Scientist: The binder covers a largely helical surface of SycN, a type III secretion chaperone from Actinomycetota, along with nearby strands and loops.

The target is MTRDASAIVDSYIAALQGEARRVAPGEWGLTVDAAGWPLHVGVAIRDGLLRAQGEVVGAGRLPPETLLRWNRGLPLVRFTHTSAGAVWVEGDLPLAAVSPDRLDRFLGLLVRVATQAREAAAG

The starting minibinder is QIKSFEDKKEEKEFEEFFKYNFSLQEYKKVQELLKKMKKILKKKKSKKDKKELDKYFKKLLKFLEYLYKKNKISKKEYEKAKKKAIEIYKKAQ

Backbone model:
Amino acid sequence: MTRDASAIVDSYIAALQGEARRVAPGEWGLTVDAAGWPLHVGVAIRDGLLRAQGEVVGAGRLPPETLLRWNRGLPLVRFTHTSAGAVWVEGDLPLAAVSPDRLDRFLGLLVRVATQAREAAAG
Amino acid sequence: QIKSFEDKKEEKEFEEFFKYNFSLQEYKKVQELLKKMKKILKKKKSKKDKKELDKYFKKLLKFLEYLYKKNKISKKEYEKAKKKAIEIYKKAQ
């Protein structure tokens, strides 16, 4: 199950071309432009989940109340922040749910949400 | 999970913001077509360059329309991306 999901992610990352690679066993990185500047997305298989995350904006750019409000409408992903206040988006898929199509849509959702949050932060 | 929104306009914009989903590969295709158009913007704009620009511009507009018609992007996202493509196209003229 974990091994099957890892192979799916490996194949998916290889097909993306360019700015995506495996960085360690069970860990991958990809970079896409989001709202005009790079979004670095980390992907890991851990604790029976495929997990993805990326830093959206630095501290003070989006109020926590706004993030909580947005979270109510998000499937699979959510906003959070570090103790220093940097805003992240993160999400999970159960390993049993991982397929090439679902992975592609899941990462698309994460990137789209990060893009829109960055645009909201820019005013 | 039971919520009451205080601002109906904000609630609607929020729902539209997250209503549609398109894949990462579709996202990257839009970005790549925009990138190809931007590269031509920096050239001398020969007849060959203008034909190549038209090709990518038309391809991008068709793809954006496909995404919109298939409910993969919102109307706001579609109009924004289309506006950006047109701005690049006009600058390259």

Colleague: Every structure and binding outcome here is computed, not measured. Replacements are in the binder, and the residues they touch are the target's. Each variant is built on and compared with the reference, the best design so far.

Scientist: Take F to I at position 17, Q to K at 25 and K to I at 28. The old residues touch Q116, D104, and L16 and V32, respectively. True or false: predicted binding weakens.

Colleague: False; it is far tighter, and this becomes the reference. Position 17 adds packing and a backbone hydrogen bond with R112, 25 reaches Y12, and 28 reaches Q17. Broader packing probably helps, though the credit is shared.

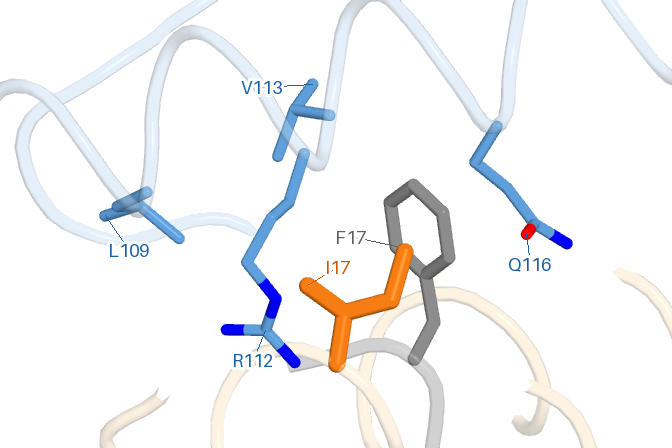
F to I at position 17 near R112 and Q116, old binder overlaid on the new pose, with the old side chain gray, the new orange and the target blue. Only one of the repeated predictions is pictured each time, with dashes for its possible hydrogen bonds; the description keeps to bonds found in a majority of the models.

Scientist: Try E to R at position 11, F to W at 14 and N to R at 21. Position 11 pairs with R72, 14 nestles among W70, L74, F79, V113 and Q116, and 21 touches R105. Stronger or weaker?

Colleague: Weaker, by prediction. The salt bridge goes, tryptophan keeps only W70 and L74, and arginine at 21 sits near R105. Poor fit and repulsion may both contribute.

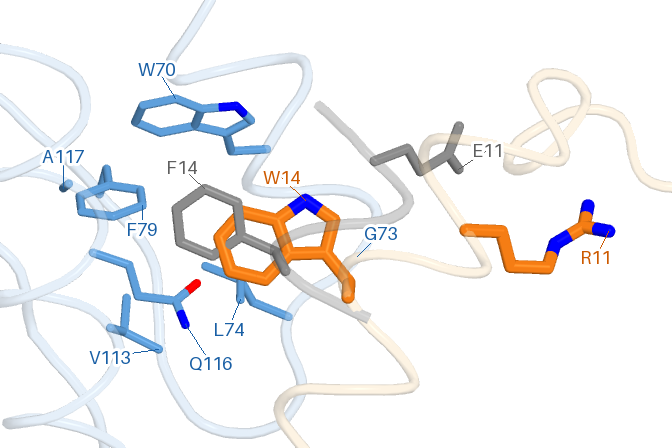
F to W at position 14 and E to R at 11, with W70 and L74.

Scientist: Which way does binding move with F to Q at position 14, in that pocket, and L to M at 24, which touches Y12, L16, L30, L107 and V111?

Colleague: Downward in the model, with a shifted pose. Glutamine leaves the pocket for R69's backbone, and methionine loses Y12 and L16 while gaining V32. The greasy pocket probably suits a polar amide poorly.

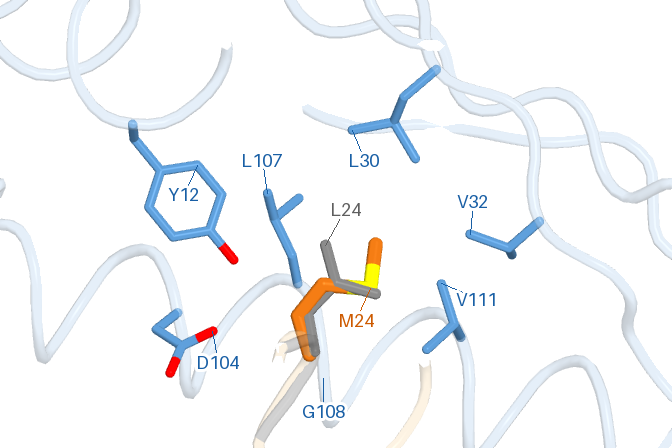
L to M at position 24, with L30, L107 and V111.

Scientist: Consider D to E at position 7, which pairs with R69, and E to W at 13, which grazes Q116. True or false: predicted binding loosens.

Colleague: True. Neither newcomer holds a contact, and the pose shifts. Losing salt bridges to R69 may matter.

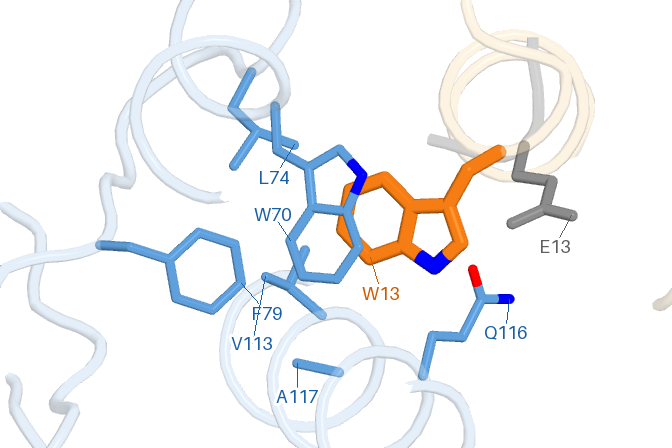
E to W at position 13, with W70 and Q116.

Scientist: Take F to L at position 14, Y to D at 20 and F to E at 22. The first fills the pocket; the others touch R112. Stronger or weaker?

Colleague: Predicted weaker. The pose shifts, 14 and 20 disengage, and 22 only skims the surface. Greasiness alone may not suffice at 14, though the acids confound this.

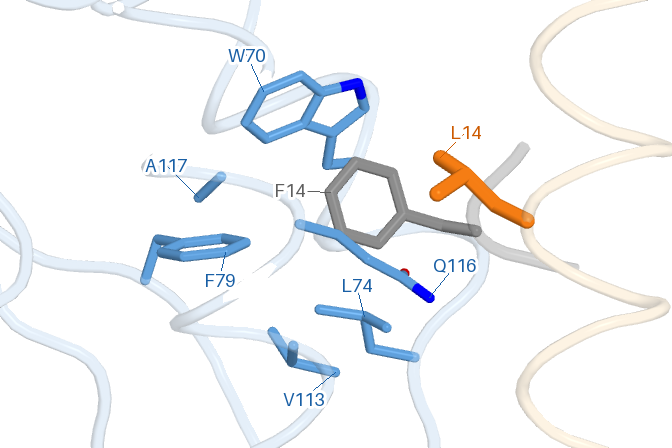
F to L at position 14, with W70, F79 and V113.

Scientist: Try K to V at position 25, on Y12 and D104, and Y to L at 27, which packs against V32, V111 and R112 and hydrogen-bonds to T115 and D33's backbone. Which direction?

Colleague: Predicted binding stays about level, so the reference stands. Valine preserves its contacts, while leucine keeps only V111. A new hydrogen bond from binder Q31 to D33 might compensate.

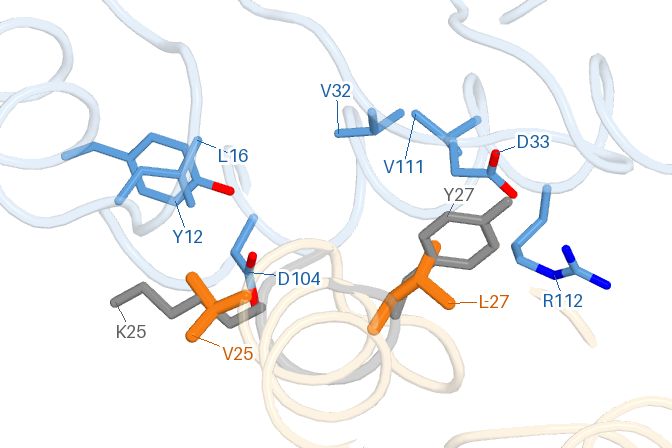
Y to L at position 27 and K to V at 25, with V111 and Y12.

Scientist: Consider S to N at position 23, hydrogen-bonded to D104, and E to G at 77, paired with R112. True or false: predicted binding falls.

Colleague: True. Both polar links disappear, and either loss could be responsible.

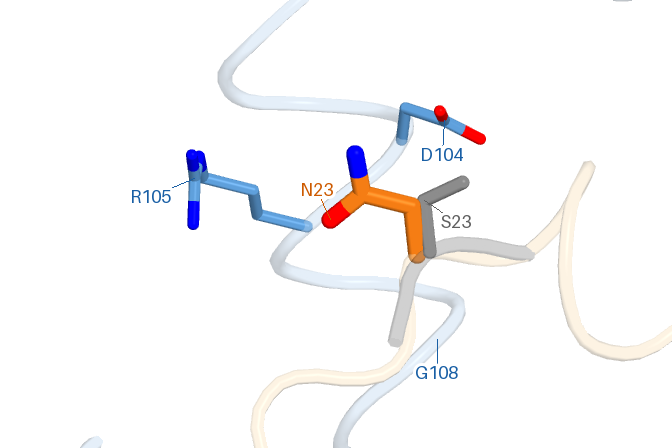
S to N at position 23, with D104 and R105.

Scientist: Take F to Y at position 14 in the pocket, F to E at 22 on R112, and I to V at 28 on L16, Q17 and V32. Stronger or weaker?

Colleague: Predicted far weaker. No reliable pose emerges, so contacts cannot explain it.

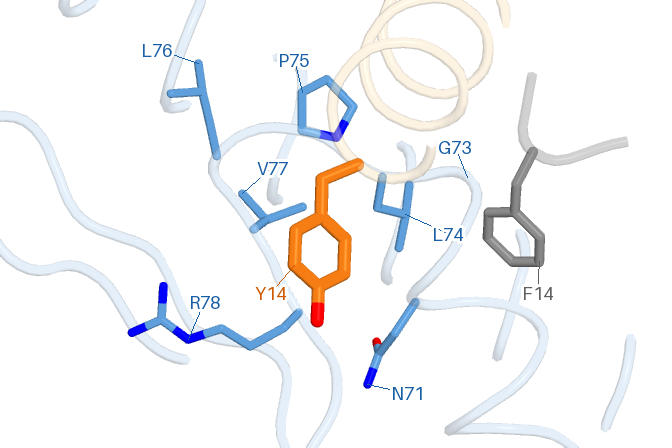
F to Y at position 14, overlaid on the earlier pose near L74 and P75.

Scientist: Try F to E at position 22, K to A at 25 and Q to Y at 31. They start on R112, on Y12 and D104, and barely on D33, respectively. Which direction?

Colleague: Downward, as modelled. Glutamate pairs with R112 and tyrosine packs on D33, but alanine loses Y12 and binder F14 loses V113 and Q116. The new salt bridge apparently cannot offset the losses.

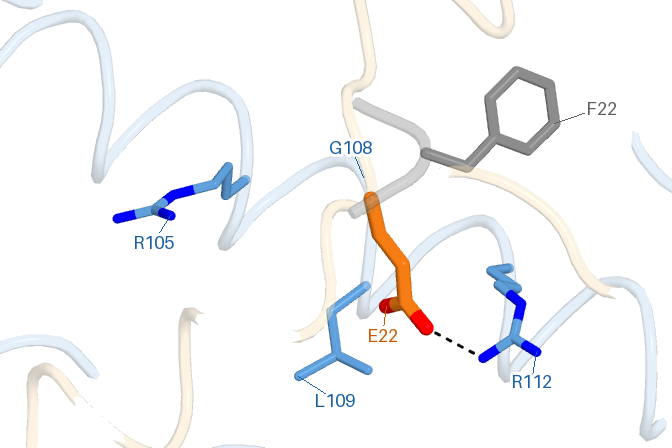
F to E at position 22, with L109 and R112.

Scientist: Consider E to W at position 11, paired with R72, and K to Y at 25, on Y12 and D104. True or false: predicted binding drops.

Colleague: True. Tryptophan rests on R72 and G73 without a salt bridge, and tyrosine trades Y12 for L16. Bulk seems a poor substitute for the old contacts.

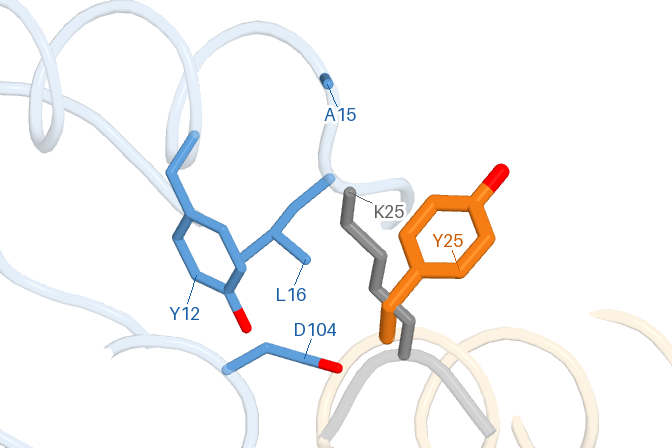
K to Y at position 25, with Y12 and L16.

Scientist: Take E to A at position 10, paired with R69, and K to G at 25, on Y12 and D104. Stronger or weaker?

Colleague: Far weaker, by prediction. Alanine holds no contact, and glycine keeps only the backbone bond to D104. Glycine may also destabilize the binder's second helix.

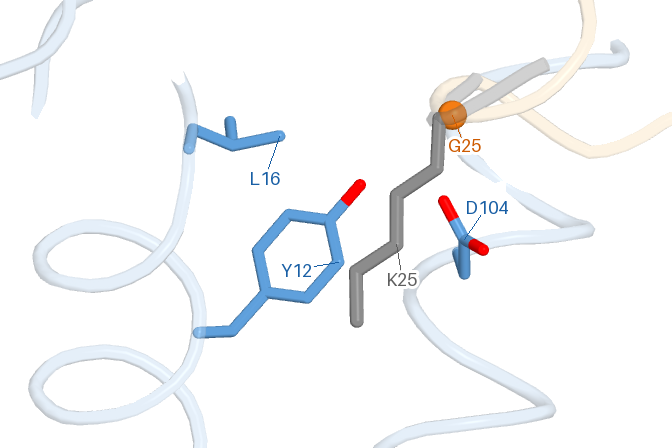
K to G at position 25, with Y12 and D104.

Scientist: Try Y to N at position 27, which spans V32, D33, V111, R112 and T115, and Q to K at 31, grazing D33. Which direction?

Colleague: Downward in the model. Lysine pairs with D33, but asparagine disengages, probably being too small and polar for this patch.

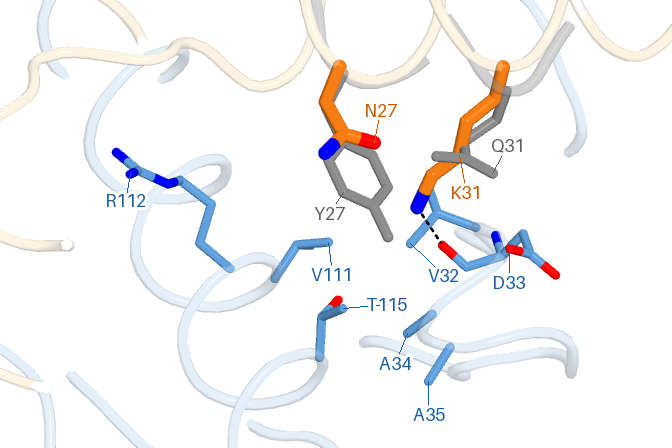
Y to N at position 27 and Q to K at 31, with D33 and V111.

Scientist: Consider E to D at position 11, paired with R72, and S to T at 23, bonded to D104. True or false: predicted binding weakens.

Colleague: False; it tightens, giving a new reference. Aspartate makes a backbone hydrogen bond with R72. Threonine keeps the D104 bond and adds packing on R105, plausibly through its extra methyl. Either could be responsible.

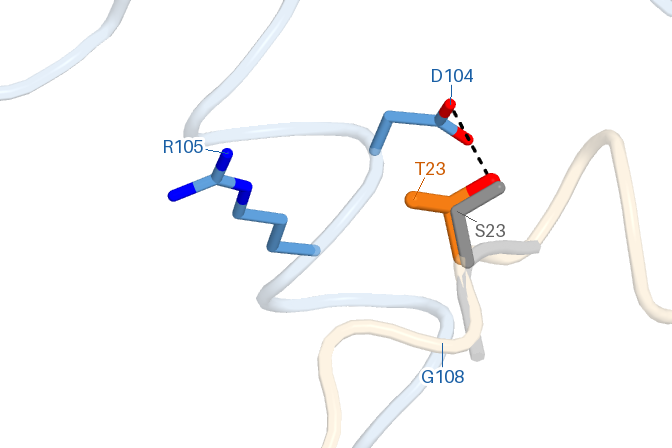
S to T at position 23, with D104 and R105.

Scientist: Take F to R at position 14 in the pocket and E to N at 15, grazing G73. Stronger or weaker?

Colleague: Predicted weaker. The pose shifts, asparagine disengages, and arginine bonds to R72's backbone, leaving binder F18 to cover part of the pocket. Burying a charge there is probably costly.

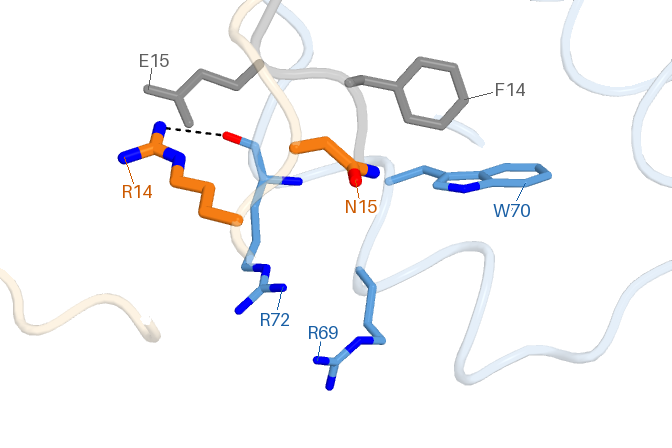
F to R at position 14 and E to N at 15 near W70 and R72, old binder overlaid on the new pose.

Scientist: Try E to N at position 10, now paired with R72, and F to M at 14 in the pocket. Which direction?

Colleague: Upward by prediction, so this becomes the reference. Methionine keeps every pocket contact and adds A117, perhaps because it is flexible and unbranched. Asparagine touches A120 and binder D11 pairs with R69, so methionine cannot take sole credit.

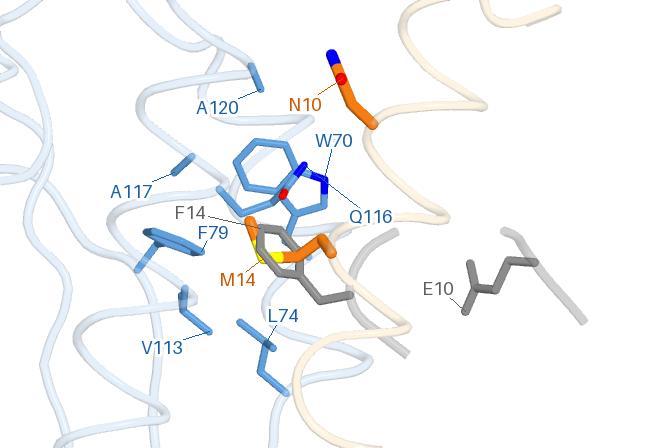
F to M at position 14 and E to N at 10, with W70, A117 and A120.

Scientist: Consider Y to F at position 20, whose backbone bonds to R112, and F to W at 22, packed on R112. True or false: predicted binding loosens.

Colleague: True, and greatly. The backbone bond survives, but tryptophan only brushes G108 and R112. It may be too bulky, though the contacts hardly explain so large a drop.

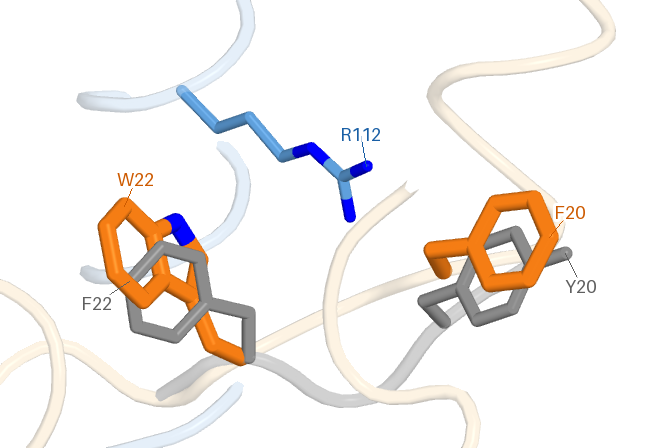
F to W at position 22 and Y to F at 20, with R112.

Scientist: Take Y to R at position 20, bonded to R112, and K to D at 39, which has no steady contact. Stronger or weaker?

Colleague: Neither; predicted binding is comparable, and the reference stays. Position 39 remains uninvolved, and the R112 bond persists, presumably because it uses the binder's backbone.

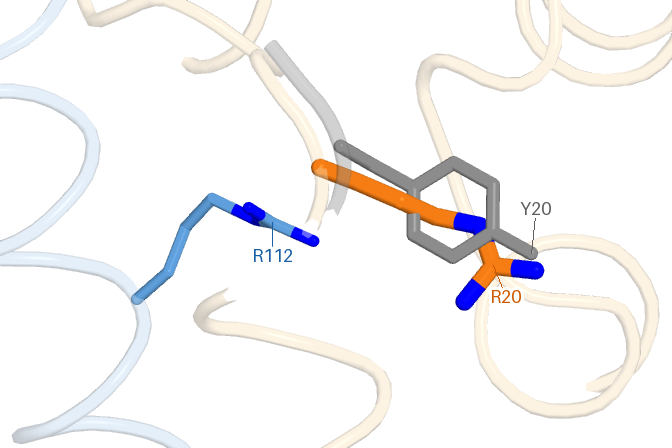
Y to R at position 20, with R112.

Scientist: Try E to N at position 13, bonded to Q116, Y to R at 20, bonded to R112, and E to N at 32, grazing G18. Which direction?

Colleague: It stays put in the model, as does the reference. Position 13 now just packs on Q116, 20 keeps its bond, and 32 bonds to Q17's backbone. The changes may balance.

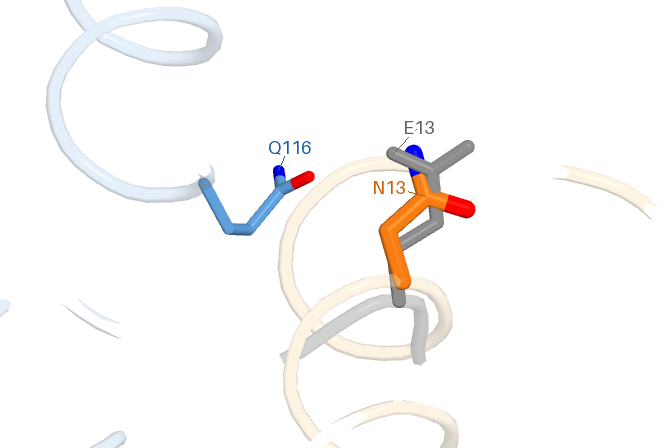
E to N at position 13, with Q116.

Scientist: Consider E to D at position 13, bonded to Q116, and Y to F at 27, bonded to D33 and T115. True or false: predicted binding falls.

Colleague: True. Both still pack, but those hydrogen bonds vanish. The missing hydroxyl may matter, although the variant with leucine at 27 holds level without it, so blame is uncertain.

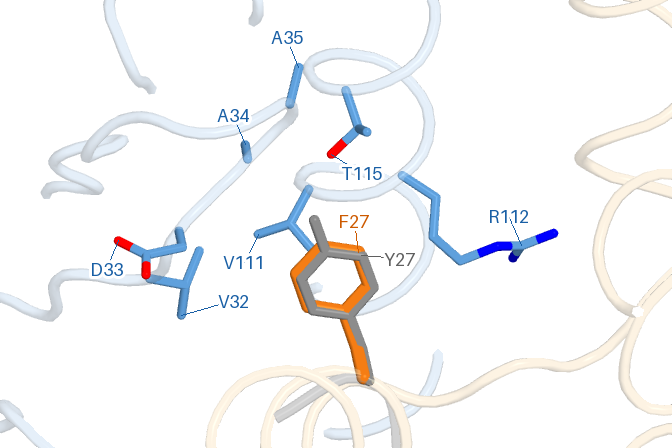
Y to F at position 27, with D33, V111 and T115.

Scientist: Which design is best overall?

Colleague: The one carrying N10, D11, M14, I17, T23, K25 and I28. It is predicted to bind far better than the start, with a confidently modelled interface.

Its sequence is QIKSFEDKKNDKEMEEIFKYNFTLKEYIKVQELLKKMKKILKKKKSKKDKKELDKYFKKLLKFLEYLYKKNKISKKEYEKAKKKAIEIYKKAQ

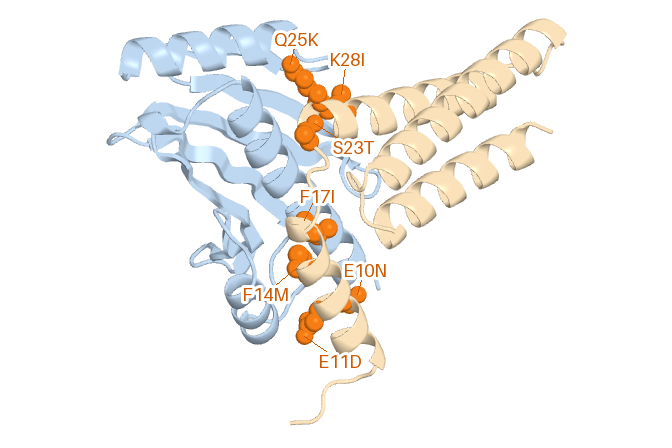
The final complex, target pale blue and binder pale orange, with changed side chains as orange spheres.

Scientist: So what does this target want?

Colleague: The predictions favor two nonpolar anchors: methionine or phenylalanine at binder position 14, in the W70 pocket, and leucine at 24, against L107 and V111. They favor isoleucine at 17 and 28, phenylalanine at 22, and tyrosine at 27 for both packing and hydrogen bonds. Target D104 suits a small hydroxyl side chain at 23 and backbone bonds from 24 and 25, where lysine or valine also reaches Y12. Acids at 11 and 77 complement the target's arginines.

They disfavor polar, charged or larger residues at 14, and leucine there too, along with glutamate or tryptophan at 22, glycine, alanine or tyrosine at 25, and asparagine at 27. Since replacements always come in groups, each preference remains an inference.